Designing a minibinder against a PadR-family transcription regulator

The surface this binder covers lies on a PadR N-terminal domain-containing protein from Gemmatimonadota. It takes in the target's first helix, a nearby helix end with the loop that follows it, and a helix later in the chain. The binder, 71 residues long, sets two helices against this patch. Every structure and outcome here comes from computation, and no affinity has been measured.

Target sequence: MSPVRLTHATALILQALASGSRHGFQIMDVTGLASGTVYPVLRRLEREKAVASEWEDEDAAHEAGRRRRRIYGLTPSGQLLAEQARQRLAATQRVLAGGALGSMGPNGGRGG

Starting binder: SVERLRRMVSFLQFILQLYVVSIAEALIEDTPGSRRRVRRLRRQYRRALRKYRRVVRELRRAERREHHHHH

Here is the predicted structure of the unmutated complex.
């Protein structure tokens, strides 16, 4: 059993939350992921305690003329997972830079 | 607002880099499922790229307005 399974979509969603996105719409907008991907991942991350959610502030929703929405945030463990995802991507970039396919070179930039 | 746009551009550049890495990984691995995944990743990448381009345009307009009025 792997300690963490980090799919592409999961990594993007973690990064969006780490950067301040709070709603599914914001996550979709900045990541390019569709709702059918974003919400199942958020549910899984919440079950795994990497994400917590609460209802949007009533005044904010009212000011926008909307019903309240779920606001998502990283828990302390989710913040660690987001950092781990960044580190894994950096390592992958280095391997790809070291001589892999030409999709820009190896996964970790030029070094490597 | 210019500051906020700059942060958004930097973040979107990072998002695009994540897509490039994931597409490269899928291209290196050539399982039957990886071609379908590459097509999905490319569609998602194009959406993220469109957002990036819009934000870059907004930033450049905001910077021009600041420079024009200031200098």
């Amino acid at each position: 059993m792997s300690p963490v399974r980090l799919t592409h979509a999961t990594a993007l969603i973690l990064q969006a939350l780490a950067s301040g996105s709070r709603h599914g719409f914001q996550i979709m907008d900045v990541t390019g992921l569709a709702s059918g991907t974003v919400y199942p991942v958020l549910r899984r991350l919440e079950r795994e305690k990497a994400v917590a959610s609460e209802w949007e502030d009533e005044d904010a929703a009212h000011e926008a003329g909307r019903r309240r929405r779920r606001i998502y945030g990283l828990t302390p463990s989710g913040q660690l997972l987001a950092e781990q995802a960044r580190q894994r991507l950096a390592a992958t970039q280095r391997v790809l830079a070291g001589g892999a396919l030409g999709s820009m070179g190896p996964n970790g930039g030029r070094g490597g | 607002s210019v500051e906020r746009l700059r942060r958004m551009v930097s973040f979107l550049q990072f998002i695009l880099q994540l897509y490039v890495v994931s597409i490269a990984e899928a291209l290196i691995e050539d399982t039957p499922g990886s071609r379908r995944r590459v097509r999905r990743l490319r569609r998602q990448y194009r959406r993220a790229l469109r957002k990036y381009r819009r934000v870059v345009r907004e930033l450049r307009r905001a910077e021009r307005r600041e420079h024009h009025h200031h200098h």

All mutations are in the binder. Each trial is made from, and compared with, the parent sequence, meaning the best design so far. A mutation is carried forward only when its trial improves on that parent.

Trial 1. What happens when Leu18, in the first helix, is changed to Phe? Result: The modelled interface deteriorates sharply. Leu18 sits against the target's Leu12 and Leu89, whereas the Phe variant cannot be placed on the target with confidence. A rigid aromatic ring may be too bulky for this spot between target helices.

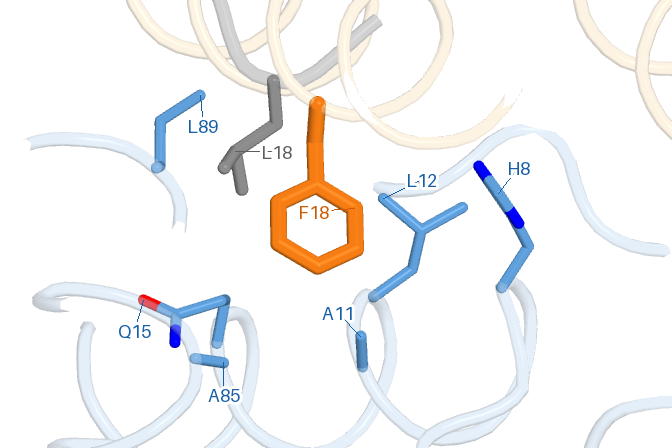
Leu18 to Phe near target His8, Leu12 and Leu89, with the old side chain gray, the new one orange and target residues blue. Dashes in these pictures mark polar contacts in a single prediction; some don't hold up in repeat predictions, and the text doesn't count them.

Trial 2. How does Gln17 to Lys, one position earlier, fare? Result: By the model, the variant is less likely to bind. Both side chains only graze the target's Gln93. The mutation adds a positive charge, but the contacts do not explain the decline.

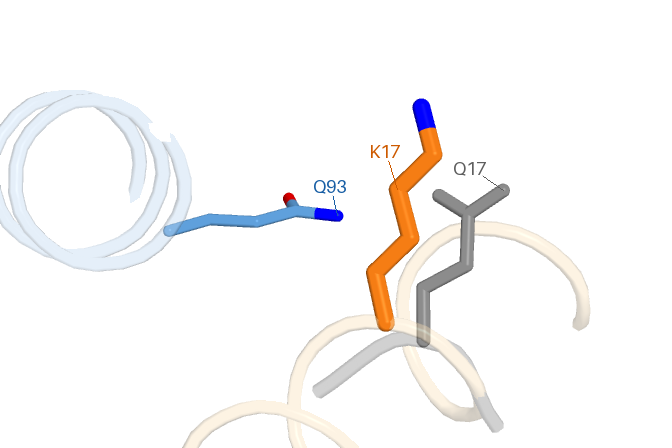
Gln17 to Lys beside target Gln93.

Trial 3. What does Ala48 to His do in the second helix? Result: Binding becomes far less likely in the model. Ala48 lies just within reach of the target's Val30, Thr31 and Gly32, and with His there is no reliable docked structure. The target's backbone probably passes too close to leave room for a ring.

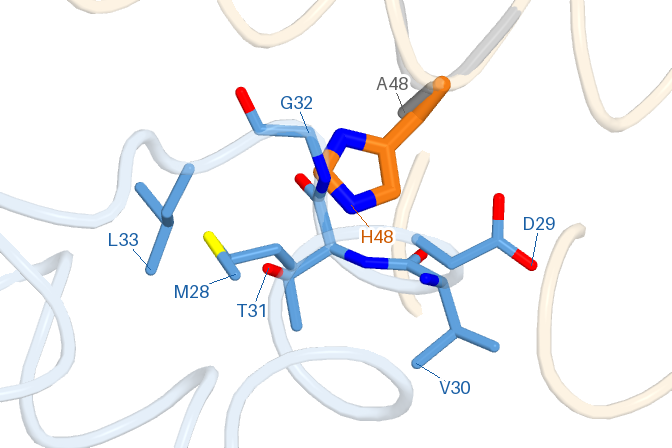
Ala48 to His, with the variant laid onto the earlier design's pose, near target Val30, Thr31 and Gly32.

Trial 4. What follows from making Phe11 to Trp and Val21 to Asn together? Result: The modelled interface deteriorates greatly. In the parent, Phe11 rests on the target's Gln15, Ala16, Ser19 and Val30, and Val21 on its Leu89, Thr92 and Gln93. The variant's placement is uncertain. Extra bulk at 11 or a polar amide at 21 could be responsible, and the pair cannot be separated.

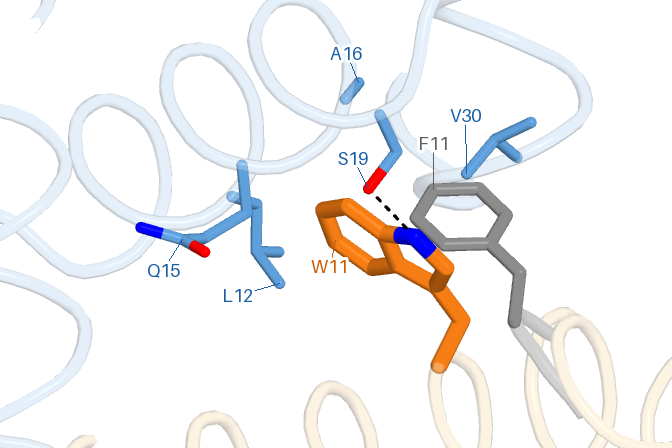
Phe11 to Trp among target Gln15, Ala16, Ser19 and Val30.

Trial 5. What is the effect of Ile15 to Val, in the first helix? Result: The modelled interface improves, and this variant becomes the parent sequence. Ile15 touches the target's Leu12; Val keeps that contact and adds the target's Thr31, while the binder's Leu18 now meets target His8. Removing one carbon may let the helix settle closer while keeping a nonpolar face.

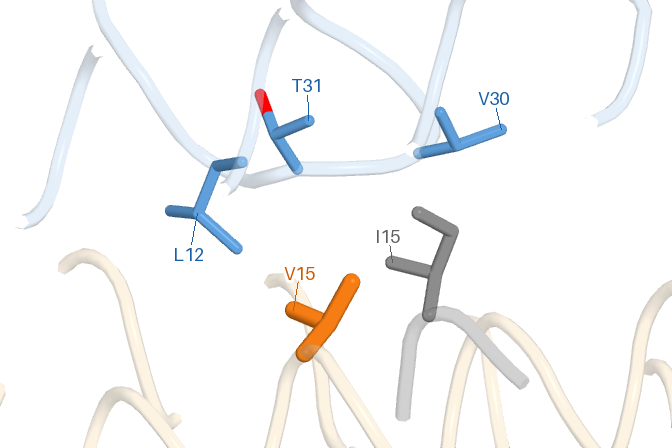
Ile15 to Val near target Leu12, Val30 and Thr31.

Trial 6. How does the design respond to Phe11 to Leu? Result: It is much more likely to bind, by the model, and Leu11 joins Val15 in the parent sequence. Leu has the same partners as Phe: the target's Gln15, Ala16, Ser19 and Val30. The contacts alone therefore do not account for the gain, although a smaller, more flexible hydrophobic side chain may fit this site with less strain.

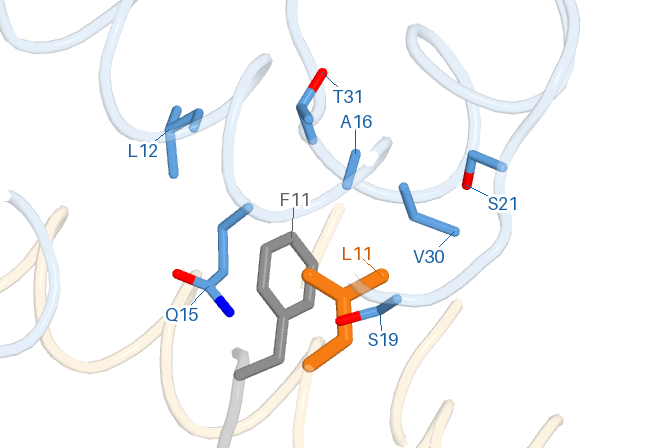
Phe11 to Leu among target Gln15, Ala16, Ser19 and Val30.

Trial 7. What does Leu18 to Phe do in this parent? Result: The modelled interface deteriorates steeply. Phe keeps Leu's contacts with the target's His8 and Leu12 and reaches its Ala11 and Leu89, while the binder's Val21 picks up target Gln93. However, the binder's Val15 leaves target Thr31, and its Ser22 and Leu41 no longer sit snugly against His8. The ring appears to gain contacts at its neighbours' expense.

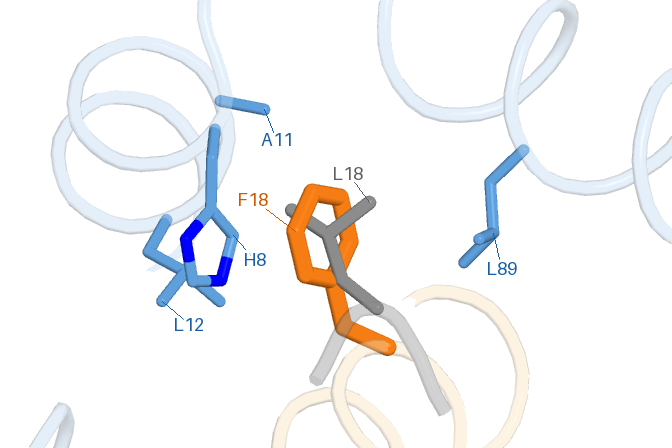
Leu18 to Phe among target His8, Ala11, Leu12 and Leu89.

Trial 8. What comes of Ser22 to Ala, a turn further along the first helix? Result: The model finds binding less likely. Ala still touches the target's His8 but lacks the hydroxyl that hydrogen-bonds to it. Elsewhere, the binder's Leu18 and Val21 gain target Leu89 and Gln93, while its Val15 and Gln44 lose target Thr31 and Gly32. The hydrogen bond may help hold the helix in position.

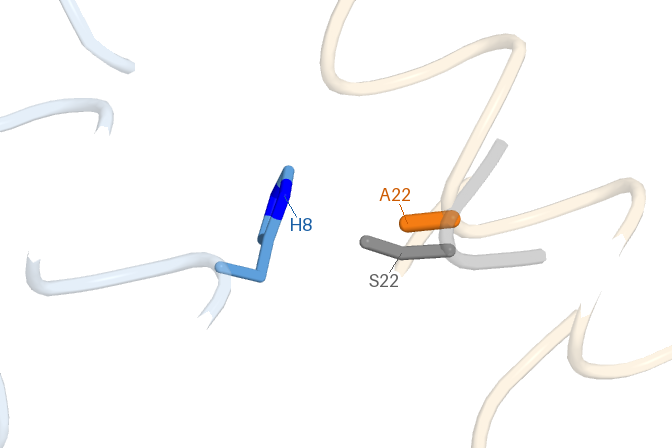
Ser22 to Ala beside target His8.

Trial 9. How does Tyr19 to Val, in the same helix, turn out? Result: The modelled interface suffers a large deterioration. Tyr19 lies against the target's His8 and Leu12 and hydrogen-bonds to the backbone of its Thr31. With Val, the model finds no dependable arrangement of the complex. A short side chain without a hydroxyl presumably cannot bridge the target's helix and loop.

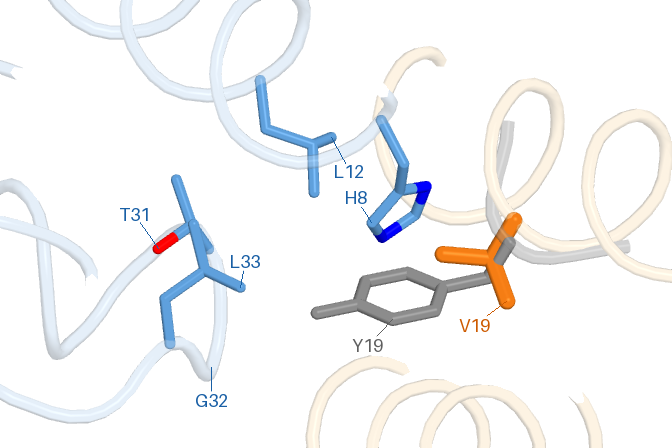
Tyr19 to Val near target His8, Leu12 and Thr31.

Trial 10. What happens with Ala24 to Phe in the first helix and Arg47 to Glu in the second? Result: The variant is far less likely to bind, according to the model. Neither Ala nor Phe at 24 holds a steady target contact. Glu47 loses the hydrogen bond from Arg to the backbone of target Gly32. The binder's Gln17 also loses a hydrogen bond to target Gln93, and its Gln44 leaves Gly32. The charge reversal, the added ring or both could be at fault.

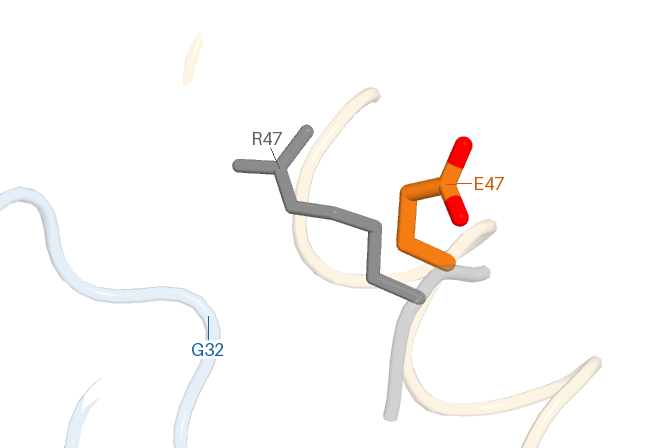
Arg47 to Glu near target Gly32.

Trial 11. What about Arg47 to Pro on its own? Result: The modelled interface holds about level, so Arg47 stays. Pro has no lasting contact with the target, and the hydrogen bonds to target Gly32 and Gln93 disappear again. This suggests that their loss alone does not explain trial 10. Pro usually disturbs a helix, yet no clear penalty shows here.

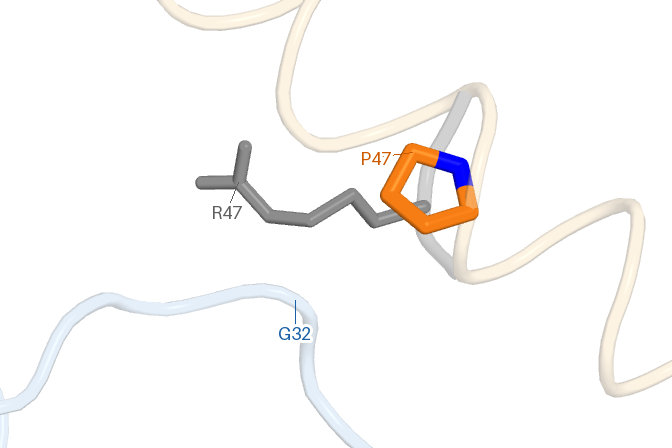
Arg47 to Pro near target Gly32.

Trial 12. How do Phe14 to Met and Val15 to Thr act together? Result: The modelled interface deteriorates markedly. Phe14 spans the target's Gln15, Arg86 and Leu89, but Met reaches only Gln15. Thr15 keeps Val's contacts with target Leu12 and Thr31 and adds a hydrogen bond to the backbone of target Val30. The binder's Gln17 and Gln44 lose their links to target Gln93 and Gly32. Lost aromatic coverage or added polarity may outweigh the new bond, though neither mutation is tested alone.

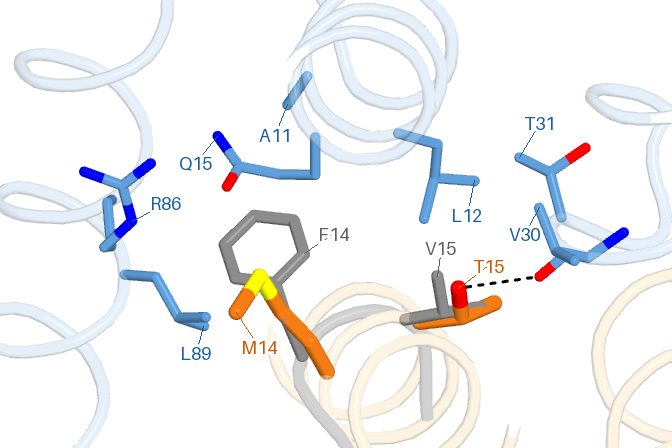
Phe14 to Met and Val15 to Thr near target Leu12, Gln15, Val30, Thr31, Arg86 and Leu89.

Trial 13. What follows from Glu25 to Gln in the first helix with Gln44 to Glu in the second? Result: The modelled interface improves, and both mutations enter the parent sequence. Position 25 only brushes the target's Thr92, before and after. Glu44 keeps the contact with target Gly32 and extends to target Leu33. A closer fit along this loop is a plausible reason, but the credit belongs to the pair.

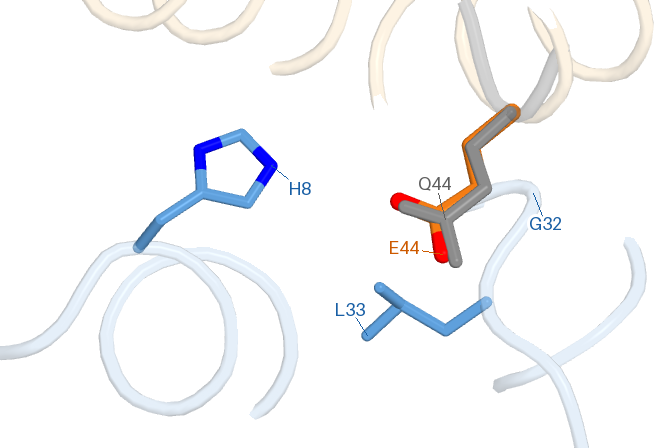
Gln44 to Glu near target His8, Gly32 and Leu33.

Trial 14. What is the outcome of Leu11 to Phe combined with Phe14 to His? Result: By the model, binding is much less likely. The binder shifts on the target, and Phe11 keeps none of Leu's steady contacts with target Gln15, Ala16, Ser19 and Val30. His14 retains target Leu89 but loses Gln15 and Arg86, and the binder's Val21 leaves target Thr92. Undoing the gain of trial 6 probably contributes, and the more polar ring at 14 may too.

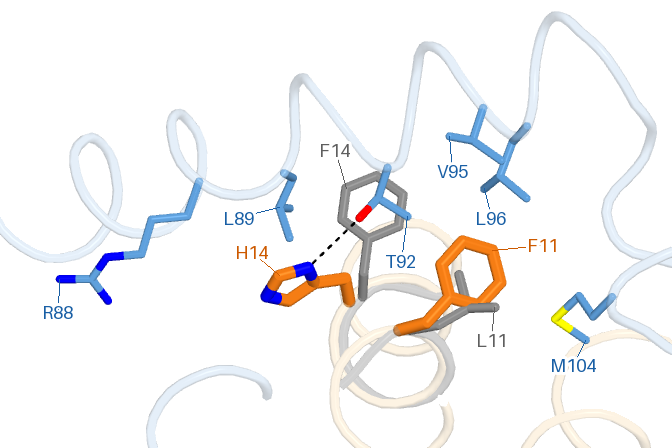
Leu11 to Phe and Phe14 to His, with the old binder laid onto the new pose, near target Arg88, Leu89 and Thr92.

Trial 15. What does Ala24 to Glu do? Result: The predicted likelihood of binding is essentially unchanged, and Ala24 is kept. Ala scarcely reaches the target's Leu96, while the longer Glu rests against it. A charged side chain may gain little from a nonpolar partner at the edge of the interface.

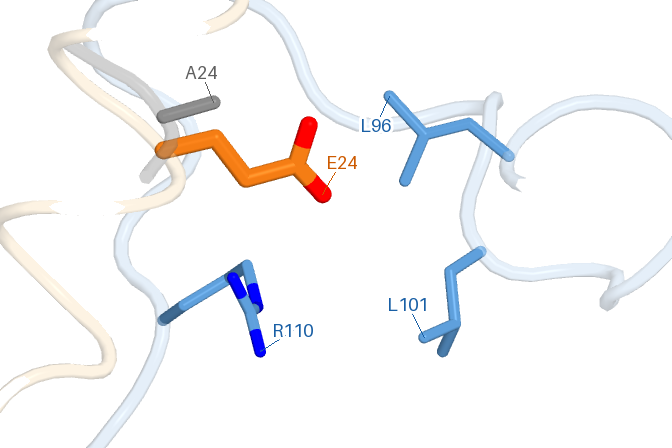
Ala24 to Glu near target Leu96, Leu101 and Arg110.

Trial 16. How does Glu44 to Val fare? Result: The modelled interface deteriorates severely. Val still touches the target's Gly32 but loses its Leu33. The binder's Leu12 also parts from target Val30, and its Ser22 and Leu41 lose their close fit with target His8. Unlike Gln or Glu, Val is short and branched near the backbone, which may suit both the loop and its own helix poorly.

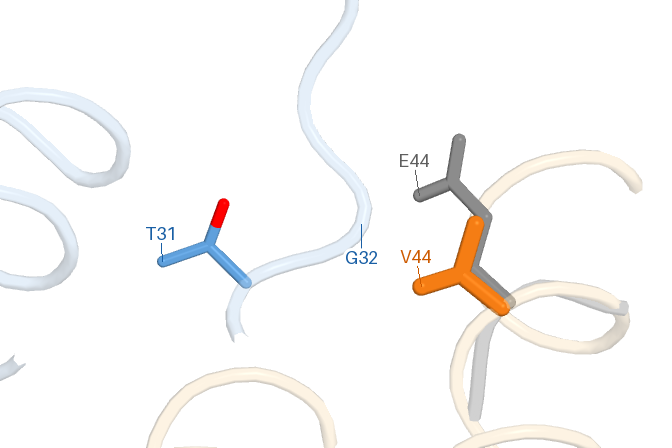
Glu44 to Val, with the old binder laid onto the new pose, near target Thr31 and Gly32.

Trial 17. What is the effect of Leu41 to Lys, in the second helix? Result: The variant is less likely to bind, by the model. Both side chains lie against the target's His8, so the contacts give no direct explanation. Leu may simply offer the ring a better nonpolar surface than a flexible, charged Lys does.

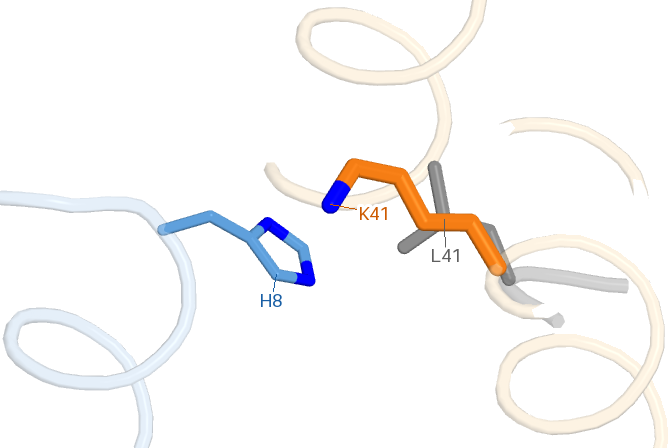
Leu41 to Lys beside target His8.

Trial 18. What happens when Ala48 is changed to Ser? Result: The modelled interface stays much the same, so Ala48 remains. Where Ala only skims the target's Val30, Thr31 and Gly32, Ser hydrogen-bonds to their backbone. It evidently fits where His did not, but its bonds may only repay the cost of removing water from the hydroxyl.

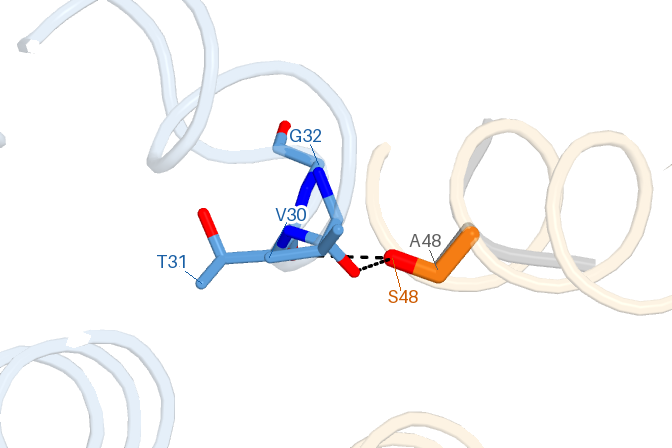
Ala48 to Ser near target Val30, Thr31 and Gly32.

The best design overall comes from trial 13 and carries Phe11 to Leu, Ile15 to Val, Glu25 to Gln and Gln44 to Glu. Its interface is predicted with confidence, and by the model it is far more likely to bind than the starting design.

Final binder: SVERLRRMVSLLQFVLQLYVVSIAQALIEDTPGSRRRVRRLRREYRRALRKYRRVVRELRRAERREHHHHH

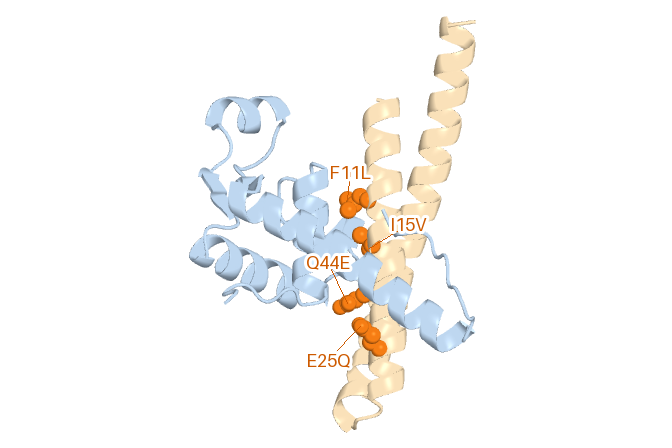
The whole final complex, with the target pale blue, the binder pale orange and the side chains that differ from the start as orange spheres.

What does this target want from a binder? The predictions favor modestly sized hydrophobic side chains along the first binder helix: Leu11 against target Gln15, Ala16, Ser19 and Val30, Val15 against target Leu12 and Thr31, and Leu18 against target His8 and Leu12. They favor keeping Tyr19, which links the target's helix to its loop, and surrounding target His8 with a hydrogen-bonding Ser22 and a nonpolar Leu41. The binder's Phe14 and Val21 cover the later target helix around Leu89, though they were changed only in paired trials.

Along the target's loop, the predictions favor a long polar side chain at binder position 44 and a small one, Ala or Ser, at 48. The binder's Lys51 forms a salt bridge with target Asp29, but its value is untested. The model argues against rings at 11, 18 and 48, Val at 19 or 44, and Lys at 17 or 41. Added contacts or hydrogen bonds do not by themselves make a better predicted interface.